Q: What chemical problem does this site on a bacterial DUF1015 domain-containing protein pose for a binder?

A: It mixes greasy side chains with charged and polar ones, spread over helices, strands and loops. A binder has to shield the greasy parts from water without burying polar groups that lack a partner.

Q: The target sequence is: MTVIFPDNQLNVIDYNRVVKDLNGLSTKDFFKALQESFDIECKCDCTKDGGKCNCEFPCHCECSTEYKPNKLHNFSMYIEGVWYSLTAKPGTYNDSDPIGVLDVTILSNLVLDKILGIKDLRTDKRIDFVGGIRGLGELKRRVDSGEMKVAFALYPVSMKQIIDIADTGNIMPPKTTWFEPKLRSGLVIHTLD

The starting nanobody is: QVQLQESGGGLVQPGGSLRLSCIASGRTGYIIAIGWFRQVPGKERTFVSGIFLSGDPTYYVNSVKGRFTISRDRAKNTVYLQMNSLKPEDTAVYYCAAFDIIDGYLYWGQGTQVTVSS

Modelled complex:
């Protein structure tokens, strides 16, 4: 069984995240917590250090440039005037787990829950979602205005990833807890290439 | 939170056509994709067709490409599967599923039976 995915189906949607606070952490301590799970790169386009930033986090860059996530498990973060690339470290997610490999799941588990204390994304008042069509500029605006403290942009979800999630229900045993949403979704297997 | 209702199944002769409908209700604001899956008794569900709700790019399993068309009516919050040139091997229960981007959740409908008699 083969599904053909056009090379340039560009209307794959993500929903970006903005968060009001750092769960009581200083920005410095927030970065320390992030570094346990992510490789972090400051996105700076000024000539200081040849465009490289060797400073401690948070980075103090006057010419930070927007950064769009460029691959699976790569995220963009905007905080205190600076864009960062966050890449999840190997071993913090499982590529063989169709639910756990989703970038929405990775961000939620490793950052929103573990660091920021946000467990229920639908009811927690500290988080809001920004449709990807509104661009990275909207994320910047909400942080710069002081409305939000930090913003995250995610790599878009693919139809193949959604199909793989559907297939998990045919492979994984059902859980008895009805509060485990990722296990409720998998009832079908597919053999896509 | 999200409820899906399929309709439009039935009995049809080989070469015939059916149109399936999937109506989504509830908290649908974060649903970014809707897809059709089918299940033959004694076998696992398999993907048939899917659509992303921004720009409406469409996807098909090879066995239905050219015969099935997925589409949506934004005003009615409904996704359709137009099934033409039906074959006995298309006989299955057809389910729609909706993907919620917030938590990676798939929501499933109850299914609609399609029977293509040989």
């Amino acid at each position: 069984m083969t599904v053909i995915f056009p090379d340039n189906q560009l209307n794959v949607i993500d929903y970006n995240r903005v968060v009001k606070d750092l769960n009581g952490l200083s920005t410095k301590d927030f970065f320390k917590a992030l570094q346990e799970s992510f490789d972090i790169e400051c996105k700076c386009d000024c000539t200081k250090d040849g465009g490289k930033c060797n400073c401690e986090f948070p980075c103090h860059c006057e010419c930070s440039t927007e950064y769009k996530p460029n691959k699976l498990h790569n995220f963009s973060m905007y905080i205190e005037g600076v864009w960062y690339s966050l890449t999840a470290k190997p071993g913090t997610y499982n590529d063989s787990d169709p639910i756990g490999v989703l970038d929405v799941t990775i961000l939620s588990n490793l950052v929103l829950d573990k660091i920021l204390g946000i467990k229920d994304l639908r009811t927690d008042k500290r988080i809001d979602f920004v449709g990807g069509i509104r661009g990275l500029g909207e994320l910047k605006r909400r942080v710069d205005s002081g409305e939000m403290k930090v913003a995250f942009a995610l790599y878009p979800v693919s139809m193949k990833q959604i199909i793989d999630i559907a297939d998990t229900g045919n492979i994984m045993p059902p859980k008895t807890t009805w509060f485990e949403p990722k296990l409720r979704s998998g009832l079908v297997i597919h053999t896509l290439d | 939170q999200v409820q899906l209702q399929e309709s439009g199944g039935g009995l049809v002769q080989p070469g015939g056509s059916l149109r399936l409908s999937c109506i989504a209700s509830g908290r649908t604001g974060y649903i970014i994709a809707i897809g059709w899956f089918r299940q033959v008794p004694g076998k696992e569900r398999t993907f048939v067709s899917g659509i992303f709700l921004s720009g409406d790019p469409t996807y098909y399993v090879n066995s239905v490409k050219g015969r099935f068309t997925i589409s949506r009516d934004r005003a009615k919050n409904t996704v359709y599967l137009q099934m033409n040139s039906l074959k006995p091997e298309d006989t299955a229960v057809y389910y729609c599923a909706a993907f919620d981007i917030i938590d990676g959740y798939l929501y499933w409908g109850q299914g609609t039976q399609v029977t293509v008699s040989s």

Numbering runs sequentially along each chain, with no antibody scheme. How should I read the outcomes?

A: Every gain, loss and tie, like every structure, is a computed estimate rather than a measurement. Each mutant carries swaps in the binder and is compared with the baseline, the best design so far.

Q: What does F52V+Y59N do?

A: It underperforms the start by a wide margin in silico. In CDR2, F52 lies against target V12, S158, M159 and I162, and valine keeps only V12. Y59 covers target F5, P6, Q9 and M159, whereas asparagine just grazes L10 and M159. Lost aromatic coverage is the likely cost, though the swaps cannot be judged separately.

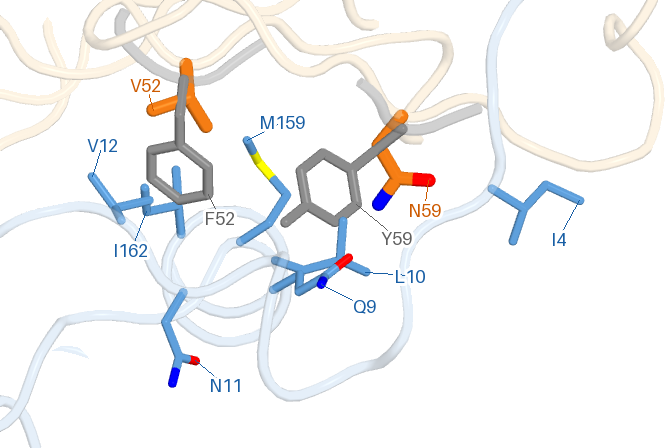
F52V+Y59N near target V12, M159 and I162, with old side chains gray, new ones orange and target residues blue. Throughout, dashed lines are the polar contacts of just the one model drawn; the text goes by what most predictions agree on, which may be fewer bonds.

Q: How about I102L+Y105S, in CDR3?

A: It is predicted to make little difference, so the start remains the baseline. Leucine keeps the isoleucine's contacts with target R122 and F129 but loses L121. Neither tyrosine nor serine at binder position 105 touches the target steadily, which may explain the tolerance there.

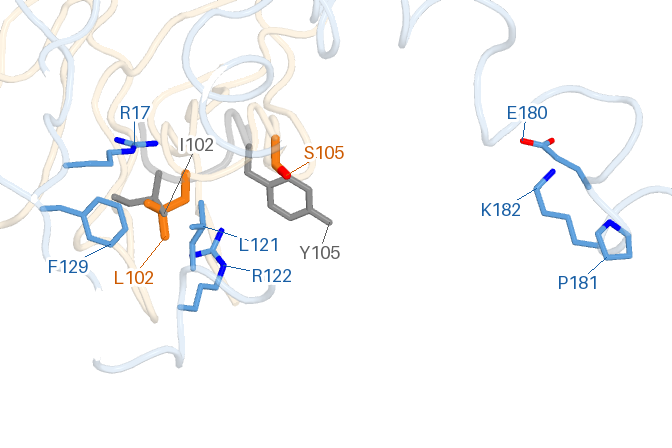
I102L+Y105S with target L121, R122 and F129.

Q: And G104P+Y105K?

A: This mutant outperforms in silico and becomes the baseline. The binder's G104 only brushes the target, while proline settles against target I99, L102 and V104. Its ring plausibly adds nonpolar contact and stiffens CDR3. K105 finds no steady partner, but it arrives with the proline and the binder shifts, so neither swap gets sole credit.

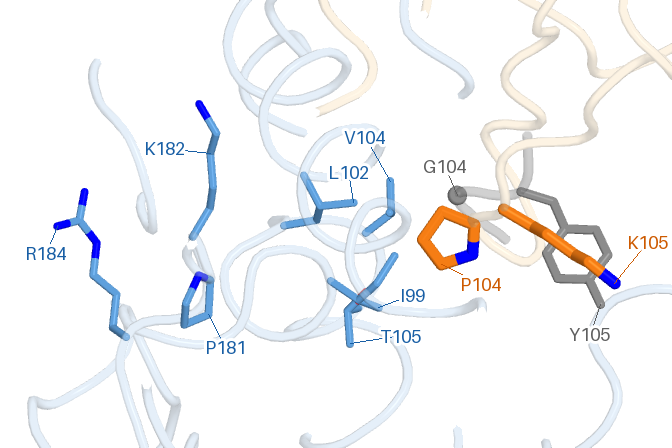
G104P+Y105K with target I99, L102 and V104.

Q: On that baseline, what comes of F52P+P57W+I101L?

A: It is expected to hurt badly. Proline at 52 gives up the phenyl ring's hold on target S158, M159 and I162, and W57, also in CDR2, makes no lasting contact in return. In CDR3, leucine at 101 keeps target V104 and V157 but trades Y15 for D14. Losing F52 is a plausible cause, though not an isolated one.

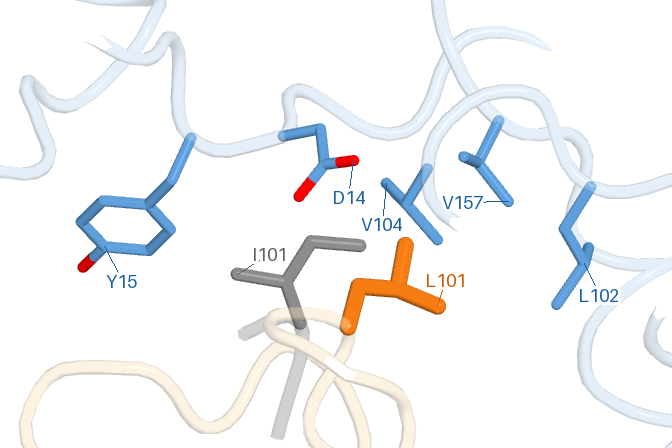
I101L with target D14, Y15, V104 and V157.

Q: What about S54Y+Y59G?

A: The pair underperforms heavily in silico. Tyrosine at 54 makes fuller contact with target I13 than serine does, but glycine at 59 leaves almost nothing against target M159. The binder moves, and its D103 loses a salt bridge to target R122. These losses seem to outweigh the gain.

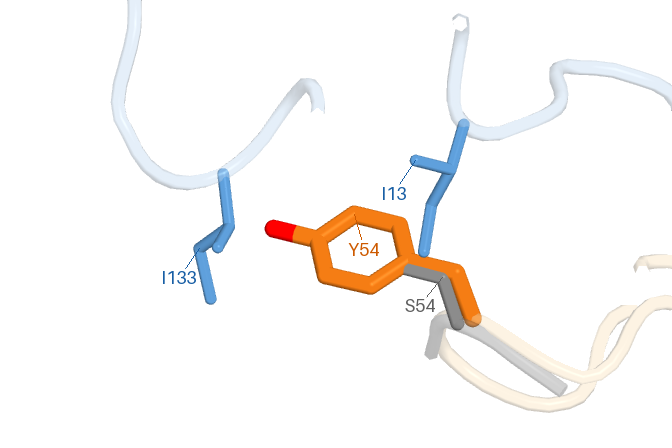
S54Y with target I13 and I133.

Q: How does P57G+I101A fare?

A: It roughly ties in silico and is not carried forward. I101 rests on target Y15, V104 and V157, while alanine only skims that area. Binder position 57 stays out of steady contact. The binder's I102 picks up target Y15, perhaps compensating, so bulk at 101 appears dispensable.

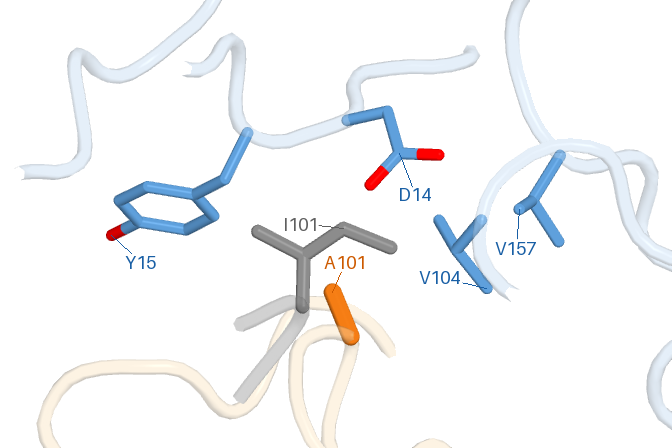
I101A with target Y15, V104 and V157.

Q: What happens with Y30L+Y59L+P104Q?

A: It underperforms sharply in silico. In CDR1, position 30 moves from target F129 to Y15, and in CDR2 leucine at 59 keeps target M159 and adds F5. Glutamine at 104 hydrogen-bonds to target T105 but leaves target L102. The new bond may not repay the loss of the aromatic rings and proline's rigidity.

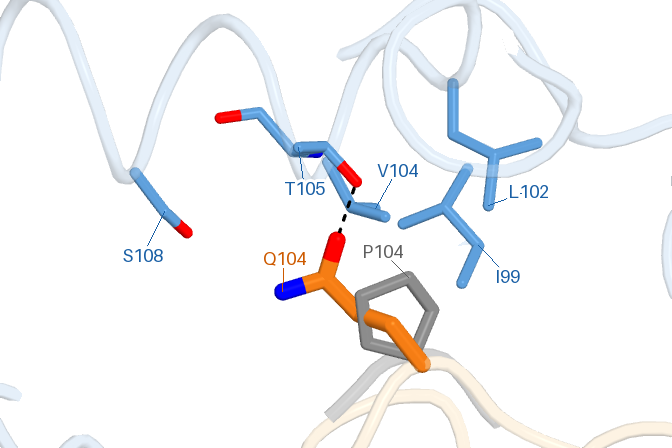
P104Q with target I99, L102, V104 and T105.

Q: And G29E+T58P+I101V?

A: These swaps are expected to help, and all three enter the baseline. In CDR1, E29 makes a backbone hydrogen bond to target Y15, which G29 lacks in the previous baseline. Valine at 101 keeps target Y15 while releasing V104 and V157, and binder I32 regains target I13. Position 58 has no steady contact either way, though proline might brace CDR2. The contacts do not single out a responsible swap.

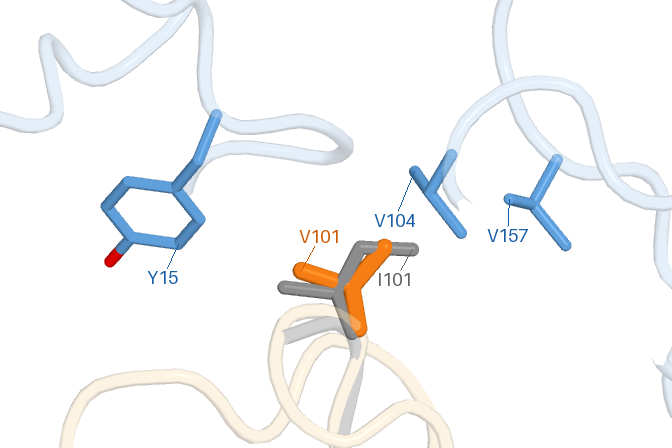
I101V with target Y15, V104 and V157.

Q: What does L53G+I102F do from there?

A: It is expected to hurt considerably. Glycine at 53 in CDR2 forms a backbone-to-backbone hydrogen bond with target D14, and phenylalanine at 102 adds target R122 to L121 and F129. However, the binder shifts and its D100 loses the salt bridge to R122. The larger ring may crowd that arginine, or the glycine may loosen its loop.

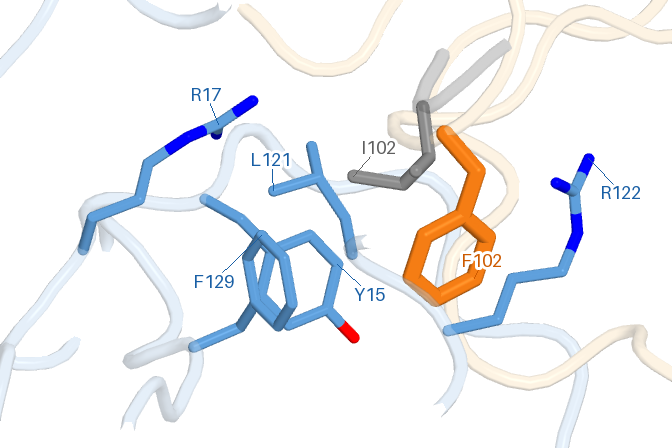
I102F with target L121, R122 and F129.

Q: How about D56Y+D100E+P104Y?

A: This mutant greatly underperforms in silico. Tyrosine at 56 in CDR2 reaches target N11 and V12, and E100 keeps the salt bridge to target R122. Tyrosine at 104 adds target V157 and I165 to the proline's partners. These local contacts do not explain the drop, although elsewhere the binder shifts and its framework F47 leaves target M159.

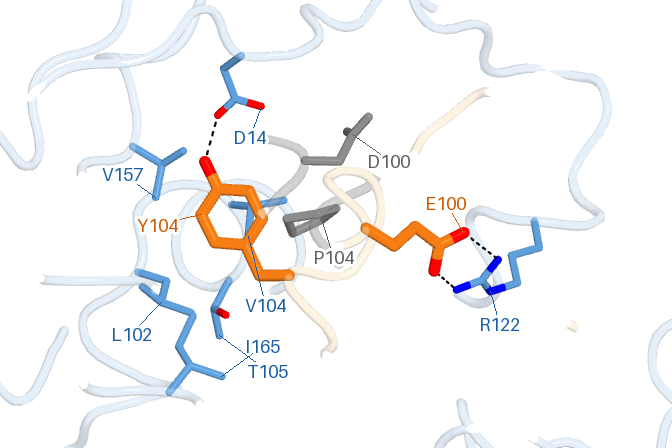
D100E+P104Y with target L102, V104, R122 and I165.

Q: What is the prediction for I32F+F52D?

A: It is expected to hurt a great deal. I32 in CDR1 touches target I13, Y15 and V157, while phenylalanine sits on V157 and I162. Aspartate at 52 retains only target M159, and binder D103 loses its salt bridge. A carboxylate is probably costly to strip of water against such a greasy surface.

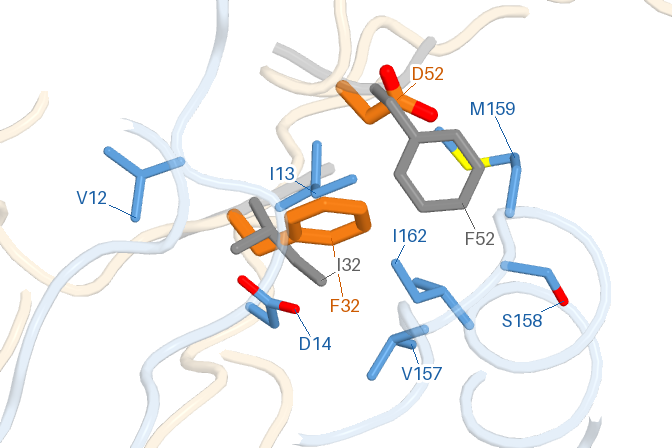
I32F+F52D with target I13, V157, M159 and I162.

Q: And F52Y+S54D?

A: It underperforms in silico, though less severely. Tyrosine at 52 keeps target S158 and M159, exchanges I162 for I13, and hydrogen-bonds to the backbone of V157 and M159. Aspartate at 54 abandons the serine's contacts with target V12 and I13 and hardly reaches N11. This mutant alone cannot show which swap is costly.

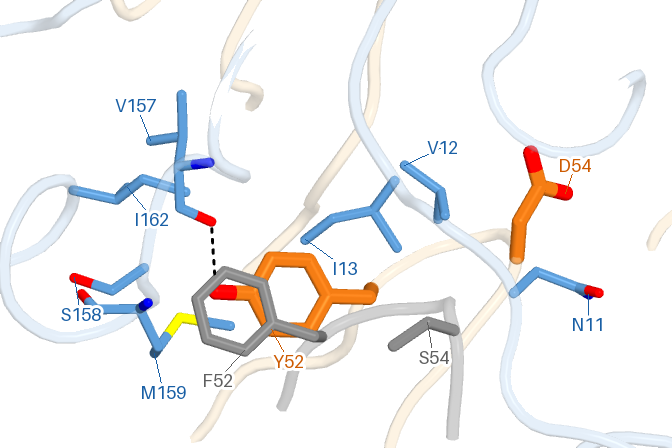
F52Y+S54D with target N11, I13, V157 and M159.

Q: What about R27Y+I32A+F99M?

A: In silico, it underperforms by a long way. Tyrosine at 27 in CDR1 stays against target R122 and removes a positive charge beside it, which looks favorable. But alanine at 32 keeps only target I13, and methionine at 99 in CDR3 loses the ring's contacts with target L102 and I165. Thinner hydrophobic packing probably dominates.

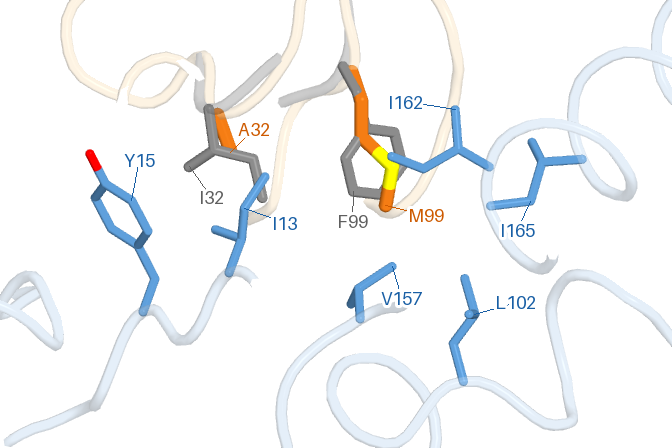
I32A+F99M, with the old binder overlaid on the new pose, near target I13, Y15, L102 and I165.

Q: How does Y30D+P104H come out?

A: It is expected to hurt substantially. Aspartate at 30 gains a salt bridge to target R122 but forfeits the tyrosine's packing against Y15 and F129. Histidine at 104, like glutamine earlier, hydrogen-bonds to target T105 and loses target L102. Trading nonpolar contact for polar bonds seems a poor bargain here.

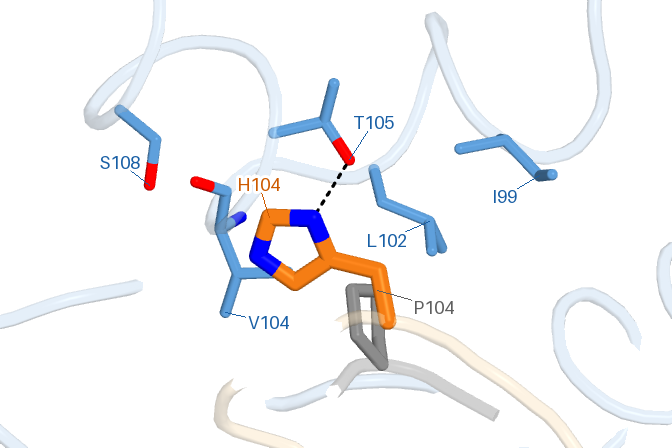
P104H with target L102, V104 and T105.

Q: And I102Y+L106W, both in CDR3?

A: The mutant strongly underperforms in silico. Tyrosine at 102 keeps target L121 but exchanges F129 for R17. Tryptophan at 106 keeps target A166, loses I165, and meets I162, hydrogen-bonding to its backbone. The binder's E29 and Y30 both lose their hold on target Y15, suggesting that the added bulk disturbs how CDR1 sits.

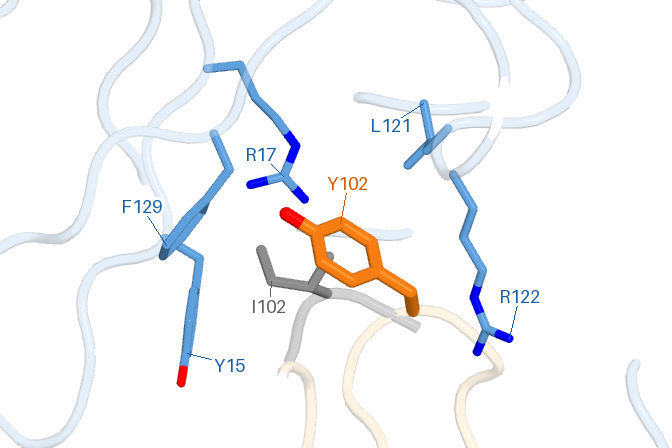
I102Y with target R17, L121 and F129.

Q: What does F52Y+S54N do?

A: It is about neutral in silico, and the baseline stands. Tyrosine makes the same contacts as in F52Y+S54D, while asparagine at 54 stays against target I13. The two mutants differ only at 54, so the predictions prefer asparagine to aspartate in this setting, perhaps because a neutral group sits more easily beside isoleucine.

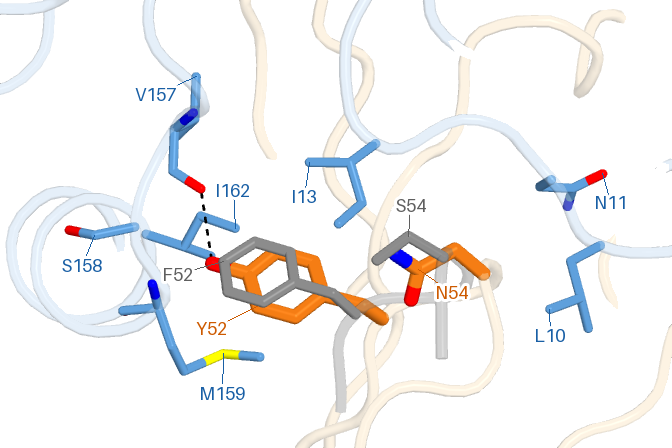
F52Y+S54N with target I13, V157, S158 and M159.

Q: How about G50S+L53V+D100N?

A: It is expected to hurt severely. In CDR2, serine at 50 presses more closely on target M159, and valine at 53 loses a faint contact with target N11. Asparagine at 100 cannot keep the salt bridge to target R122, and binder F52 slips off target S158 and I162. Either the lost charge pair or the disturbed packing could account for it.

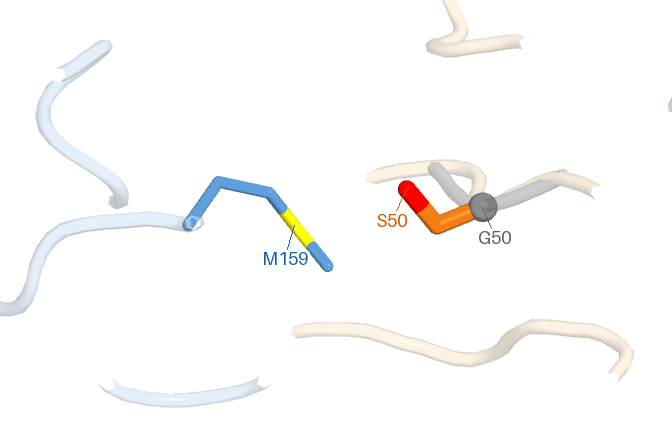
G50S beside target M159, with the old binder overlaid on the new pose.

Q: Which design is best overall?

A: The one carrying G29E+T58P+I101V+G104P+Y105K. It far outperforms the start in silico, and its interface is predicted with confidence.

Its sequence is: QVQLQESGGGLVQPGGSLRLSCIASGRTEYIIAIGWFRQVPGKERTFVSGIFLSGDPPYYVNSVKGRFTISRDRAKNTVYLQMNSLKPEDTAVYYCAAFDVIDPKLYWGQGTQVTVSS

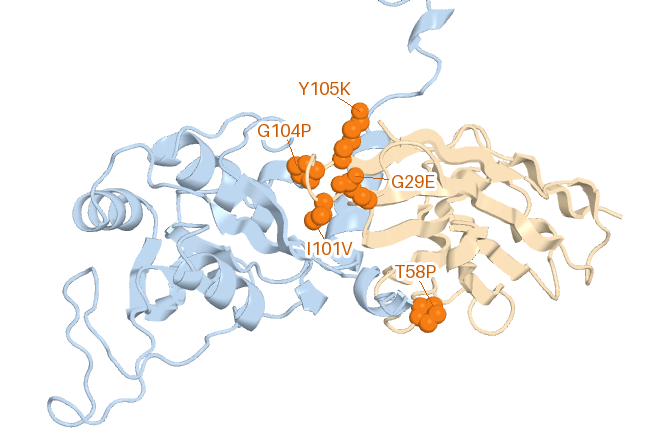
The whole final complex, with the target pale blue, the binder pale orange and side chains that differ from the start as orange spheres.

Q: So what does this target want from a binder?

A: The predictions favor broad hydrophobic contact from side chains of fitting size. Binder F52 and F99 cover the target surface around V157, M159 and I162, with binder Y59 and framework F47 also on M159. Tyrosine appears tolerable at 52. Binder Y30 and I32 cover target I13, Y15 and F129 between them, while binder L106, F37 and W108 gather around target A166.

In CDR3, they favor proline at 104 against target L102 and V104, and isoleucine or leucine at 102 against target F129. Valine suffices at 101. The acidic D100 and D103 both pair with target R122.

The predictions disfavor mutants that shrink or charge binder position 52, remove the rings at 30, 59 or 99, put aromatics at 102, replace P104, place an acid at 54 or neutralize D100. Most of these swaps come with others, so the individual lessons are inferences. Extra hydrogen bonds repeatedly fail to rescue a mutant that gives up nonpolar packing or a salt bridge to target R122.